The target was a HIT domain-containing protein from Methanomicrobiales.

Target sequence: MLLANDLAYARFDLYPVSPGHLLLIPFRHVASFFEATEAEQAALLSLVHDARRLLDERYAPDGYNIGVNIGAAAGQSVMHLHVHVIPRYVGDMEDPKGGVRGVIPGRRGY

Starting nanobody, numbered sequentially along the chain: QVQLQESGGGLVQAGGSLRLSCAASGSTSSIFAMGWYRQAPGKQREFVAISWDGGTHYAGSVKGRFTISRDNAKNTVYLQMNSLEPEDTAVYYCNVEVEFNEYWGQGTQVTVSA

This is the structural model for those sequences.
Amino acid sequence: MLLANDLAYARFDLYPVSPGHLLLIPFRHVASFFEATEAEQAALLSLVHDARRLLDERYAPDGYNIGVNIGAAAGQSVMHLHVHVIPRYVGDMEDPKGGVRGVIPGRRGY
Amino acid sequence: QVQLQESGGGLVQAGGSLRLSCAASGSTSSIFAMGWYRQAPGKQREFVAISWDGGTHYAGSVKGRFTISRDNAKNTVYLQMNSLEPEDTAVYYCNVEVEFNEYWGQGTQVTVSA
């Protein structure tokens, strides 16, 4: 357990897309960000800031993507809420424009 | 578990070059990333370079002078260090990331004299 606060903790993704890919997870078993309490949502956001500081020191990334998959239609496969923090590095893909729009690969660009 | 064997450190004059190597053995099929960190006396360990299937990344202070490369058949990572400066003097550590774990080498001393 790399980082924690009162209501949430962080760990590395088992299948990272990049060095330092973290998952932020509430201690309480809840499937959706929209079912998390306001306190849990605040704890997750605070942990995003802590994750950024840790990752900046460890990897010096050039950027980040942050996201949540909610429901099977959005690709959620584990029914315990987790927030992805994905470090990005210049050159890690040919054309990164669009960022999180890439959840539908052919619709990433604009 | 992964064992790391580092080599290539030494003493060099400013402007010179060194090549560090780090060979991984053991459970190496799940290696995600291999990299280098360094620690100067009295300072915290700092990031130098990392290599994974998606690319390479460097600390700003070494970009353009150092090159990381990886031989996946040998599970070996290299650090080619050119245009060395006295500020590059440190113990250099190999790091390997495997699933939830990371492994560190014993470190190899690089000393750059003026």

All structures here were modeled, and every effect on binding is a prediction drawn from them, not a measurement.

## Round 1: G54Q, H57K, E97R and F100L

Combining G54Q and H57K in CDR2 with E97R and F100L in CDR3 gave a far poorer predicted binder, and the starting design remained the parent sequence. No reliable complex emerged. The binder's E97 had formed a salt bridge with target R58 and a hydrogen bond with Y59. An arginine there might repel R58, although the other substitutions could also have been responsible.

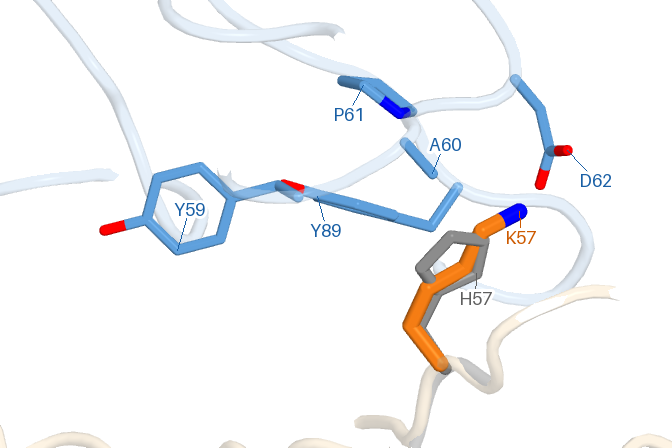
H57K overlaid on the earlier pose, with the old side chain in gray, the new one in orange, and target Y59, A60, D62 and Y89 in blue. Here and below, any dashes link polar atoms that lie close in one sampled model; only those that persist from model to model count as bonds in the text.

## Round 2: H57Q

On its own, H57Q was predicted to be severely damaging. The CDR2 histidine had hydrogen-bonded to the backbone of target Y59 and A60 while resting against Y89. Glutamine can also donate hydrogen bonds, but the variant could not be placed with confidence, leaving the reason unclear.

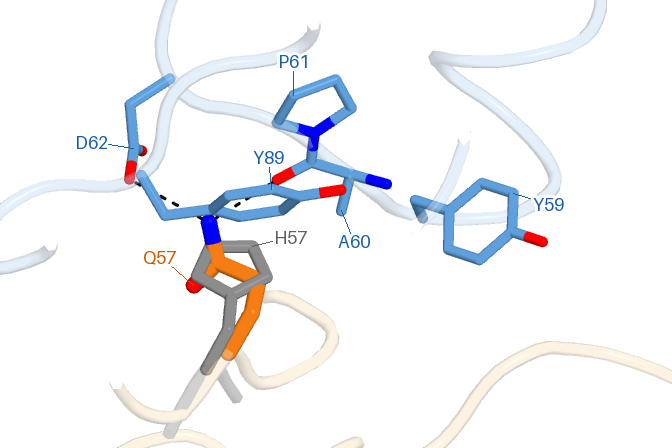
H57Q beside target Y59, A60, D62 and Y89.

## Round 3: F100Y and E102L

The CDR3 pair F100Y and E102L was inferior by the score. F100 had lain against target R11 and L14, whereas the tyrosine hydrogen-bonded to R11 and contacted F12 and L14. L102 still touched target R58 but could not reproduce the glutamate's salt bridge, and the binder's framework residue Y37 lost its hold on the R58 side chain. Weaker pairing with this arginine may have outweighed the new hydrogen bond.

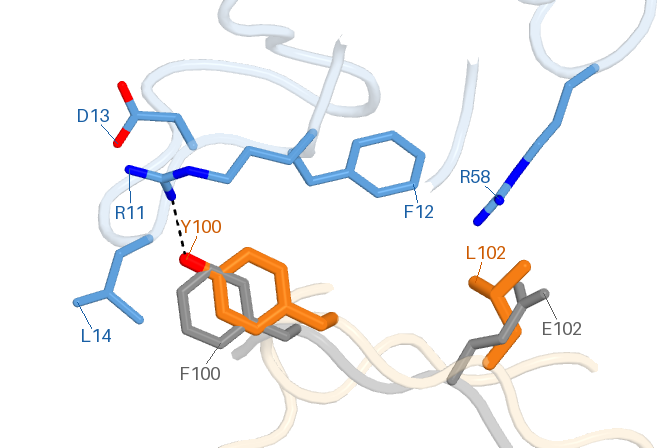
F100Y and E102L with target R11, F12, L14 and R58.

## Round 4: W52Y and H57F

Together, W52Y and H57F in CDR2 produced a much poorer predicted binder. The modeling did not settle on a pose. W52 had covered target P19 and Y89, and tyrosine offers a smaller ring, while phenylalanine cannot make the backbone hydrogen bonds of H57. Either change could have contributed.

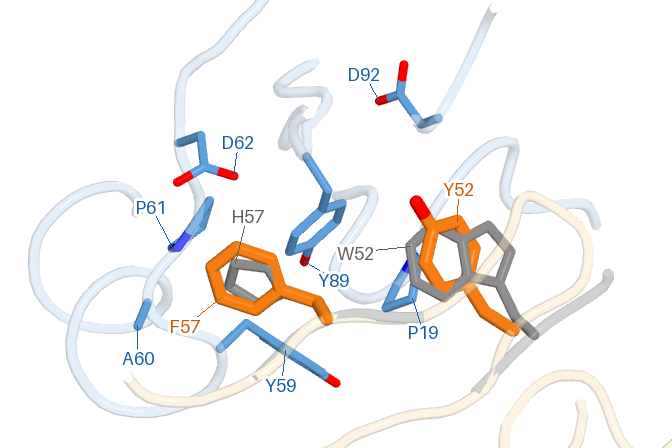
W52Y and H57F superimposed on the earlier pose, near target P19, Y59, A60 and Y89.

## Round 5: W52Y

W52Y alone was predicted to be damaging. The nanobody adopted a different pose, with the tyrosine against target Y9 and F27 instead of P19 and Y89. This suggested that the broad tryptophan ring helped fix the original orientation.

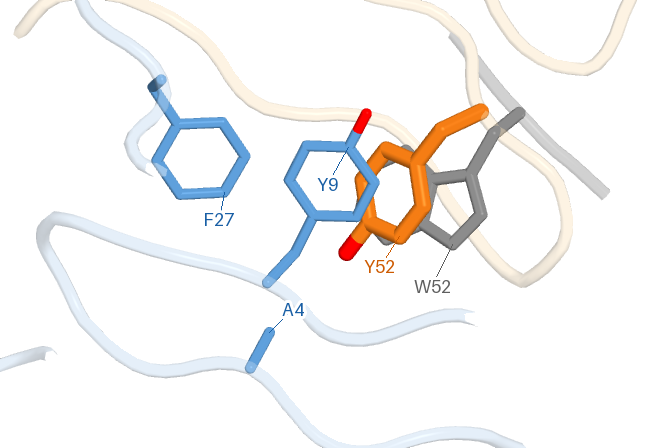
W52Y near target A4, Y9 and F27, with the old binder laid onto the new pose.

## Round 6: H57W

By the score, H57W was markedly inferior. No dependable binding geometry was found. Tryptophan retains a ring NH, but its bulk may have kept it from approaching the backbone of target Y59 and A60 as histidine had.

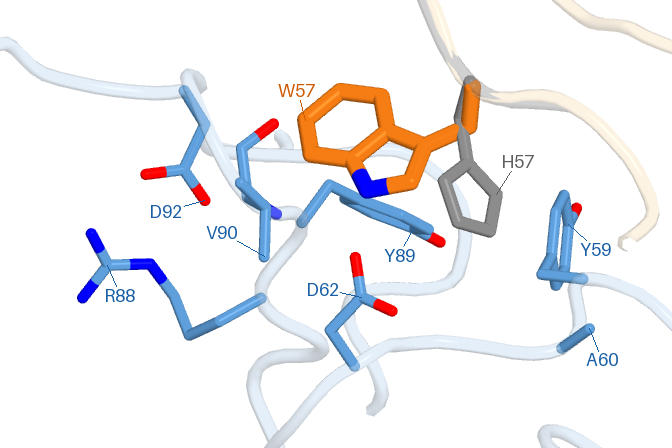
H57W overlaid on the earlier pose, beside target Y59, A60, D62 and Y89.

## Round 7: F100A

F100A gave a better predicted binder and became the parent sequence. The alanine kept the contact with target L14 but no longer reached R11, and the neighboring binder residue E99 eased away from L14. Lost contacts do not explain an improvement, but the phenyl ring was evidently dispensable, and CDR3 may have sat more comfortably without it.

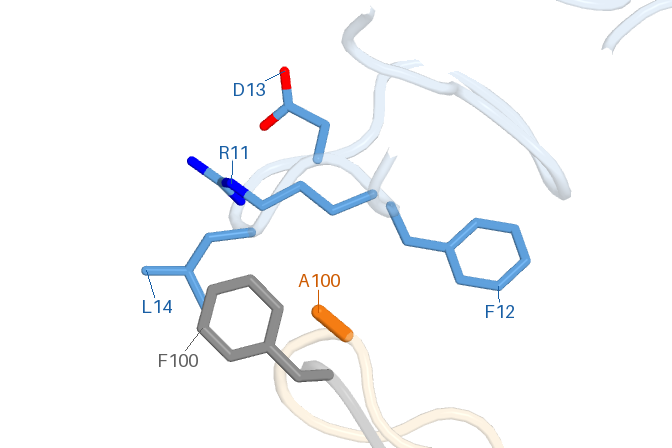
F100A next to target R11, F12, D13 and L14.

## Round 8: F32Q and N95F

F32Q in CDR1, combined with N95F in CDR3, was predicted to be highly damaging. The complex was too uncertain to interpret. F32 had lain across target P16, S18 and P19, a proline-rich loop well suited to an aromatic ring, whereas N95 had only grazed target R58. Both the lost ring at 32 and the added bulk at 95 were plausible causes.

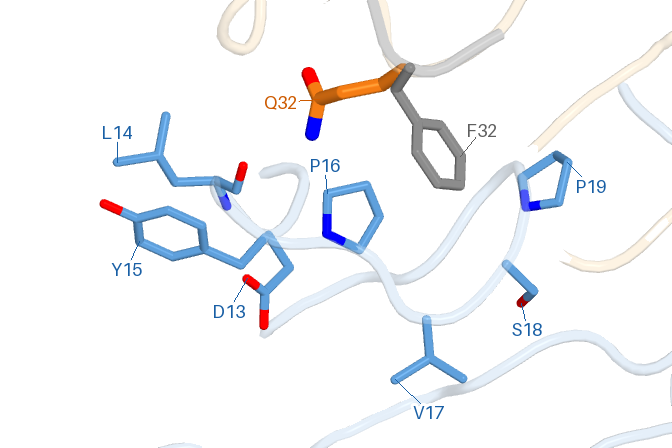
F32Q placed on the earlier pose, against target P16, S18 and P19.

## Round 9: H57Y

The single substitution H57Y made a far poorer predicted binder. Like the other large aromatics at this position, it yielded no trustworthy pose. Tyrosine carries its hydrogen-bonding group at the far end of the ring, probably out of register with the backbone of target Y59 and A60.

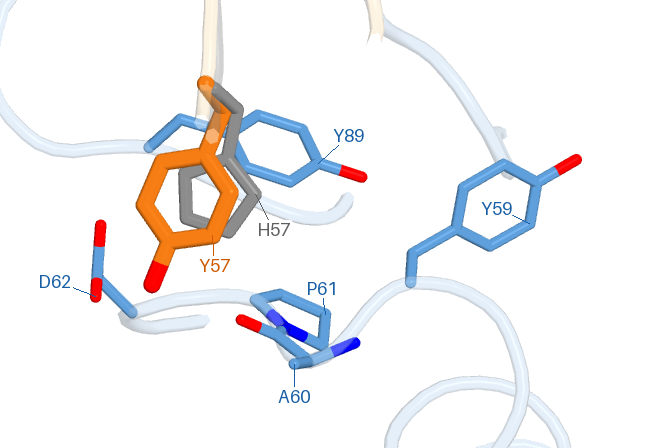
H57Y superimposed on the earlier pose, near target Y59, A60 and Y89.

## Round 10: I50S and N95L

The variant carrying I50S and N95L was inferior by the score. I50 in CDR2 had made hydrophobic contact with target P19 and Y59, but the small, polar serine touched neither consistently, and L95 merely brushed Y59. Binder residues A33, F47 and W52 gained packing, while hydrogen bonds from Y37 to target R58, and from H57 and E97 to target Y59, disappeared. The interface may have shifted around the space vacated by isoleucine.

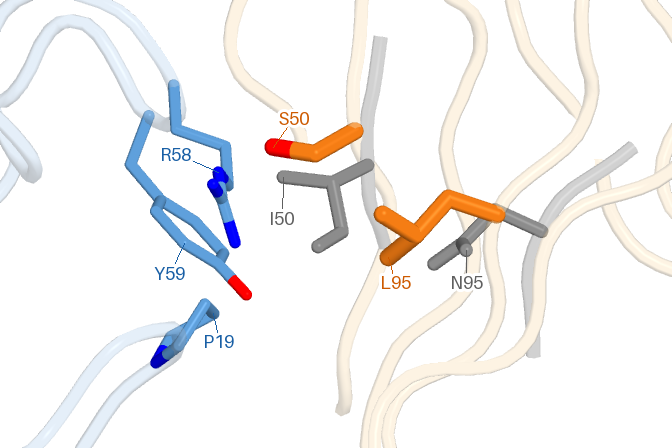
I50S and N95L with target P19, R58 and Y59.

## Round 11: G54L, H57Y, N95R and E99D

The combination of G54L, H57Y, N95R and E99D was predicted to be strongly damaging. It gave no credible complex. Binder positions 54, 95 and 99 had made only glancing contacts, but H57Y had already unsettled this parent sequence by itself, so little could be learned about the other substitutions.

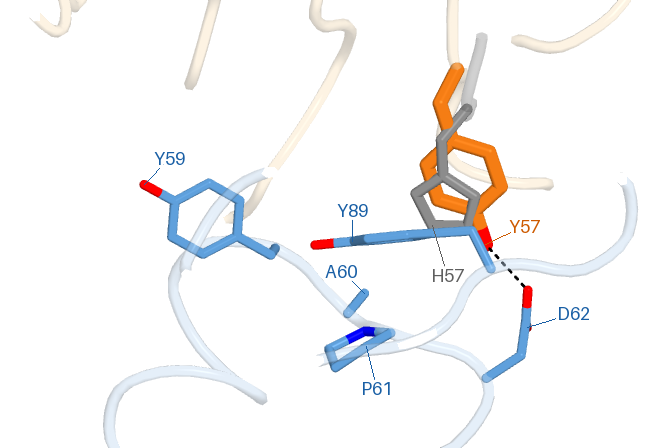
H57Y beside target Y59, A60, D62 and Y89.

## Round 12: F32Y, N95S, E99R and A100N

A poorer predicted binder resulted from F32Y, N95S, E99R and A100N. Y32 preserved the packing against target P16, S18 and P19, and R99 lay against L14. S95 made no lasting contact, while N100 only skimmed target residues R11 to L14, where alanine had rested on L14. These modest changes did not identify a cause.

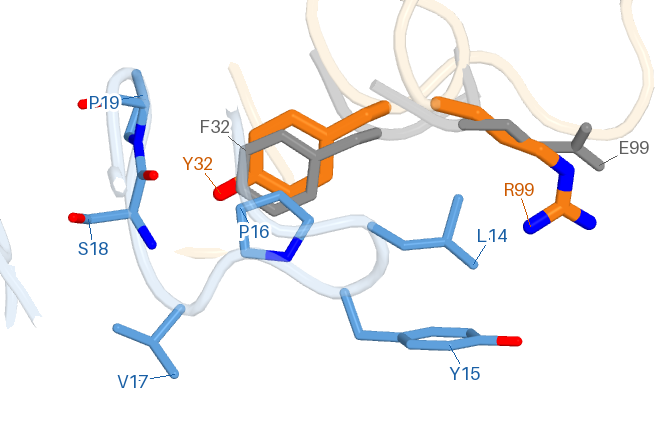
F32Y and E99R with target L14, P16, S18 and P19.

## Round 13: H57K and A100Q

H57K with A100Q was far inferior by the score. The lysine kept the contacts with target A60 and Y89 and added a salt bridge to D62, but lost the hydrogen bond to the Y59 backbone. Q100 still met target L14, and binder Y37 lost its hydrogen bond to the R58 side chain. The new charge pair thus did not ensure a gain, perhaps because lysine is costly to desolvate and immobilize.

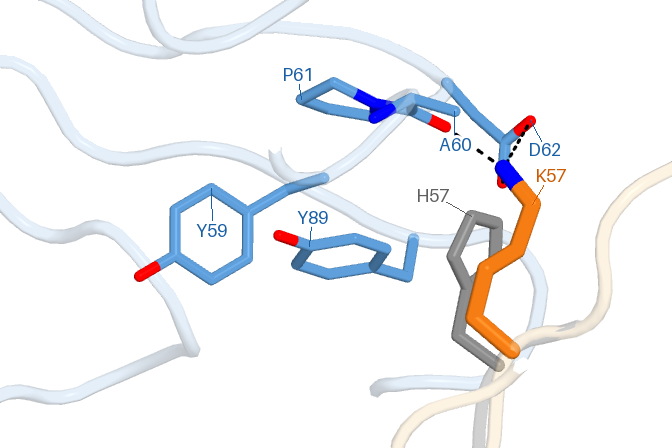
H57K with target Y59, A60, D62 and Y89.

## Round 14: E99Q and E102D

The conservative CDR3 substitutions E99Q and E102D were predicted to be advantageous, and both entered the parent sequence. Q99 remained at the fringe of target L14, and the shorter D102 preserved the salt bridge with R58. The contacts therefore offered no explanation, although removing a negative charge not far from target D13 might have helped.

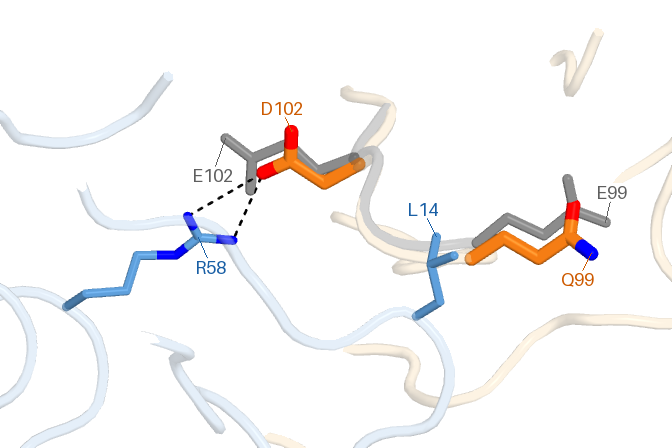
E99Q and E102D with target L14 and R58.

## Round 15: W52R and N95S

With W52R and N95S, the nanobody was a much poorer predicted binder. Its position on the target became uncertain. N95 had scarcely met the target, so the likelier cause was the exchange of a rigid ring, packed against target P19 and Y89, for a flexible, charged side chain.

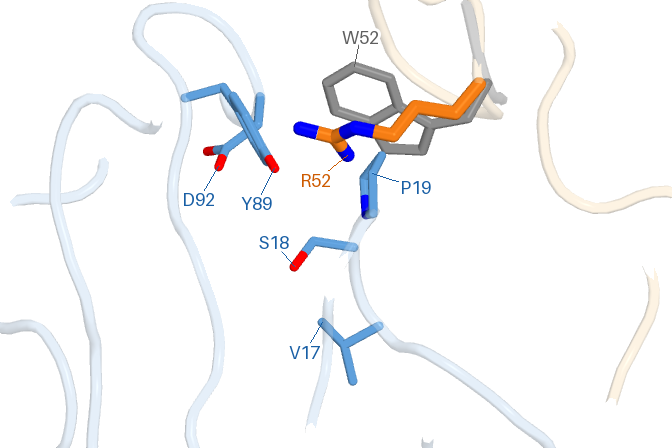
W52R overlaid on the earlier pose, near target P19, Y89 and D92.

## Round 16: H57N and A100F

Introducing H57N and A100F was predicted to be damaging. Asparagine reproduced the histidine's hydrogen bonds to the backbone of target Y59 and A60, along with its contact with Y89. F100 pressed against target L14, which alanine had only grazed in this parent sequence, and binder F47 gained contact with target A60. Since F100A had helped earlier, restoring the ring was a plausible source of the decline.

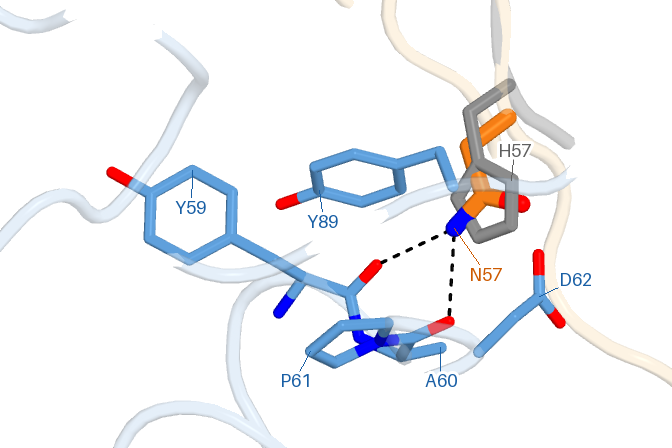
H57N beside target Y59, A60 and Y89.

## Round 17: F32S and D102R

F32S together with D102R proved greatly inferior by the score. No well-defined complex remained. Serine removed the aromatic cover from target P16, S18 and P19, while arginine replaced the acidic partner of target R58 with a like charge. The two effects could not be separated.

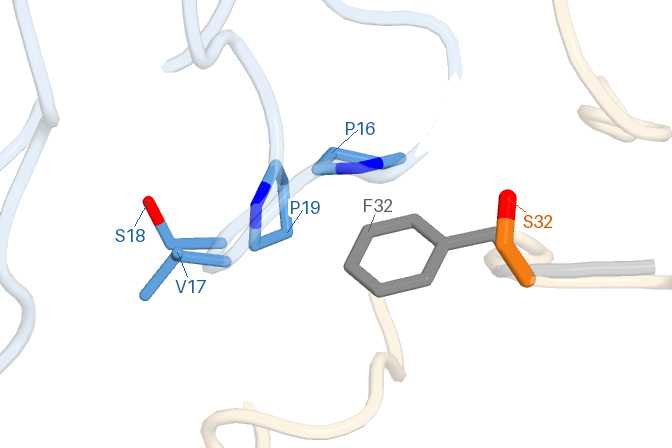
F32S placed on the earlier pose, facing target P16, S18 and P19.

## Round 18: G54K, H57Q, E97M and D102E

G54K, H57Q, E97M and D102E yielded a better predicted binder, and all four were carried forward. K54 reached target D92, which glycine had hardly touched, and binder W52 gained contact with S18 and D92. Q57 gave up the hydrogen bond to the target's Y59 backbone but kept A60 and Y89 and added a hydrogen bond to D62.

M97 traded the glutamate's polar interactions with target R58 and Y59 for hydrophobic contact with F12. E102 also met F12 while maintaining the R58 salt bridge. No substitution could be credited individually, and the contrast with round 2 suggested that the effect of H57Q depended on the surrounding sequence.

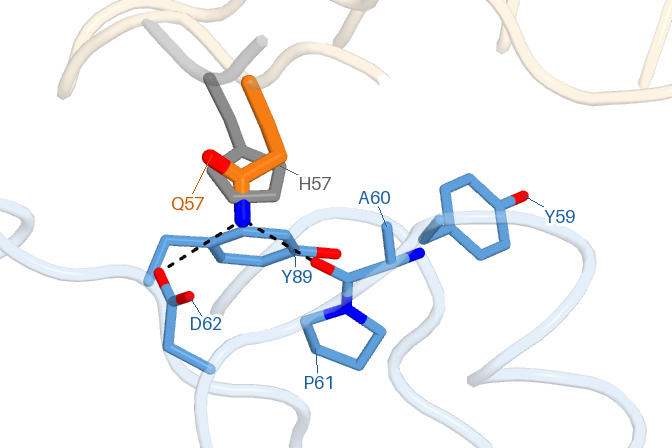
H57Q with target Y59, A60, D62 and Y89.

## The final design

The round 18 variant was the best overall, a far better predicted binder than the starting nanobody, with a confidently modeled interface. It carried G54K, H57Q, E97M, E99Q and F100A, with position 102 restored to glutamate.

Final sequence: QVQLQESGGGLVQAGGSLRLSCAASGSTSSIFAMGWYRQAPGKQREFVAISWDKGTQYAGSVKGRFTISRDNAKNTVYLQMNSLEPEDTAVYYCNVMVQANEYWGQGTQVTVSA

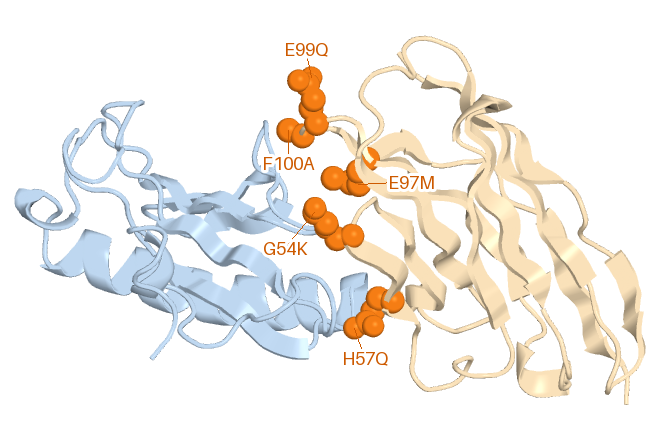
The final complex, with the target in pale blue, the binder in pale orange and side chains that differ from the start as orange spheres.

## What the predictions favored

The predictions favored an aromatic ring at binder position 32, tryptophan at 52 and a hydrophobic residue at 50, clustered around target P19. A second anchor lay at target R58 and Y59, where framework residues Y37 and F47 packed and an acid at 102 paired with the arginine. The acid at 97 was replaceable, at least in combination, by a methionine facing target F12.

Binder position 57 suited a neutral hydrogen-bond donor of moderate size directed at the backbone of target A60: histidine, or glutamine in the final context. Alanine was preferred at 100, beside target L14, while Q99 and K54 occupied the margins without proven individual benefit.

The models argued against large aromatics or lysine at 57, replacing W52, and restoring bulk at 100. Variants with small or polar non-aromatic residues at 32 or 50, or without an acid at 102, also fared worse, although each carried other substitutions.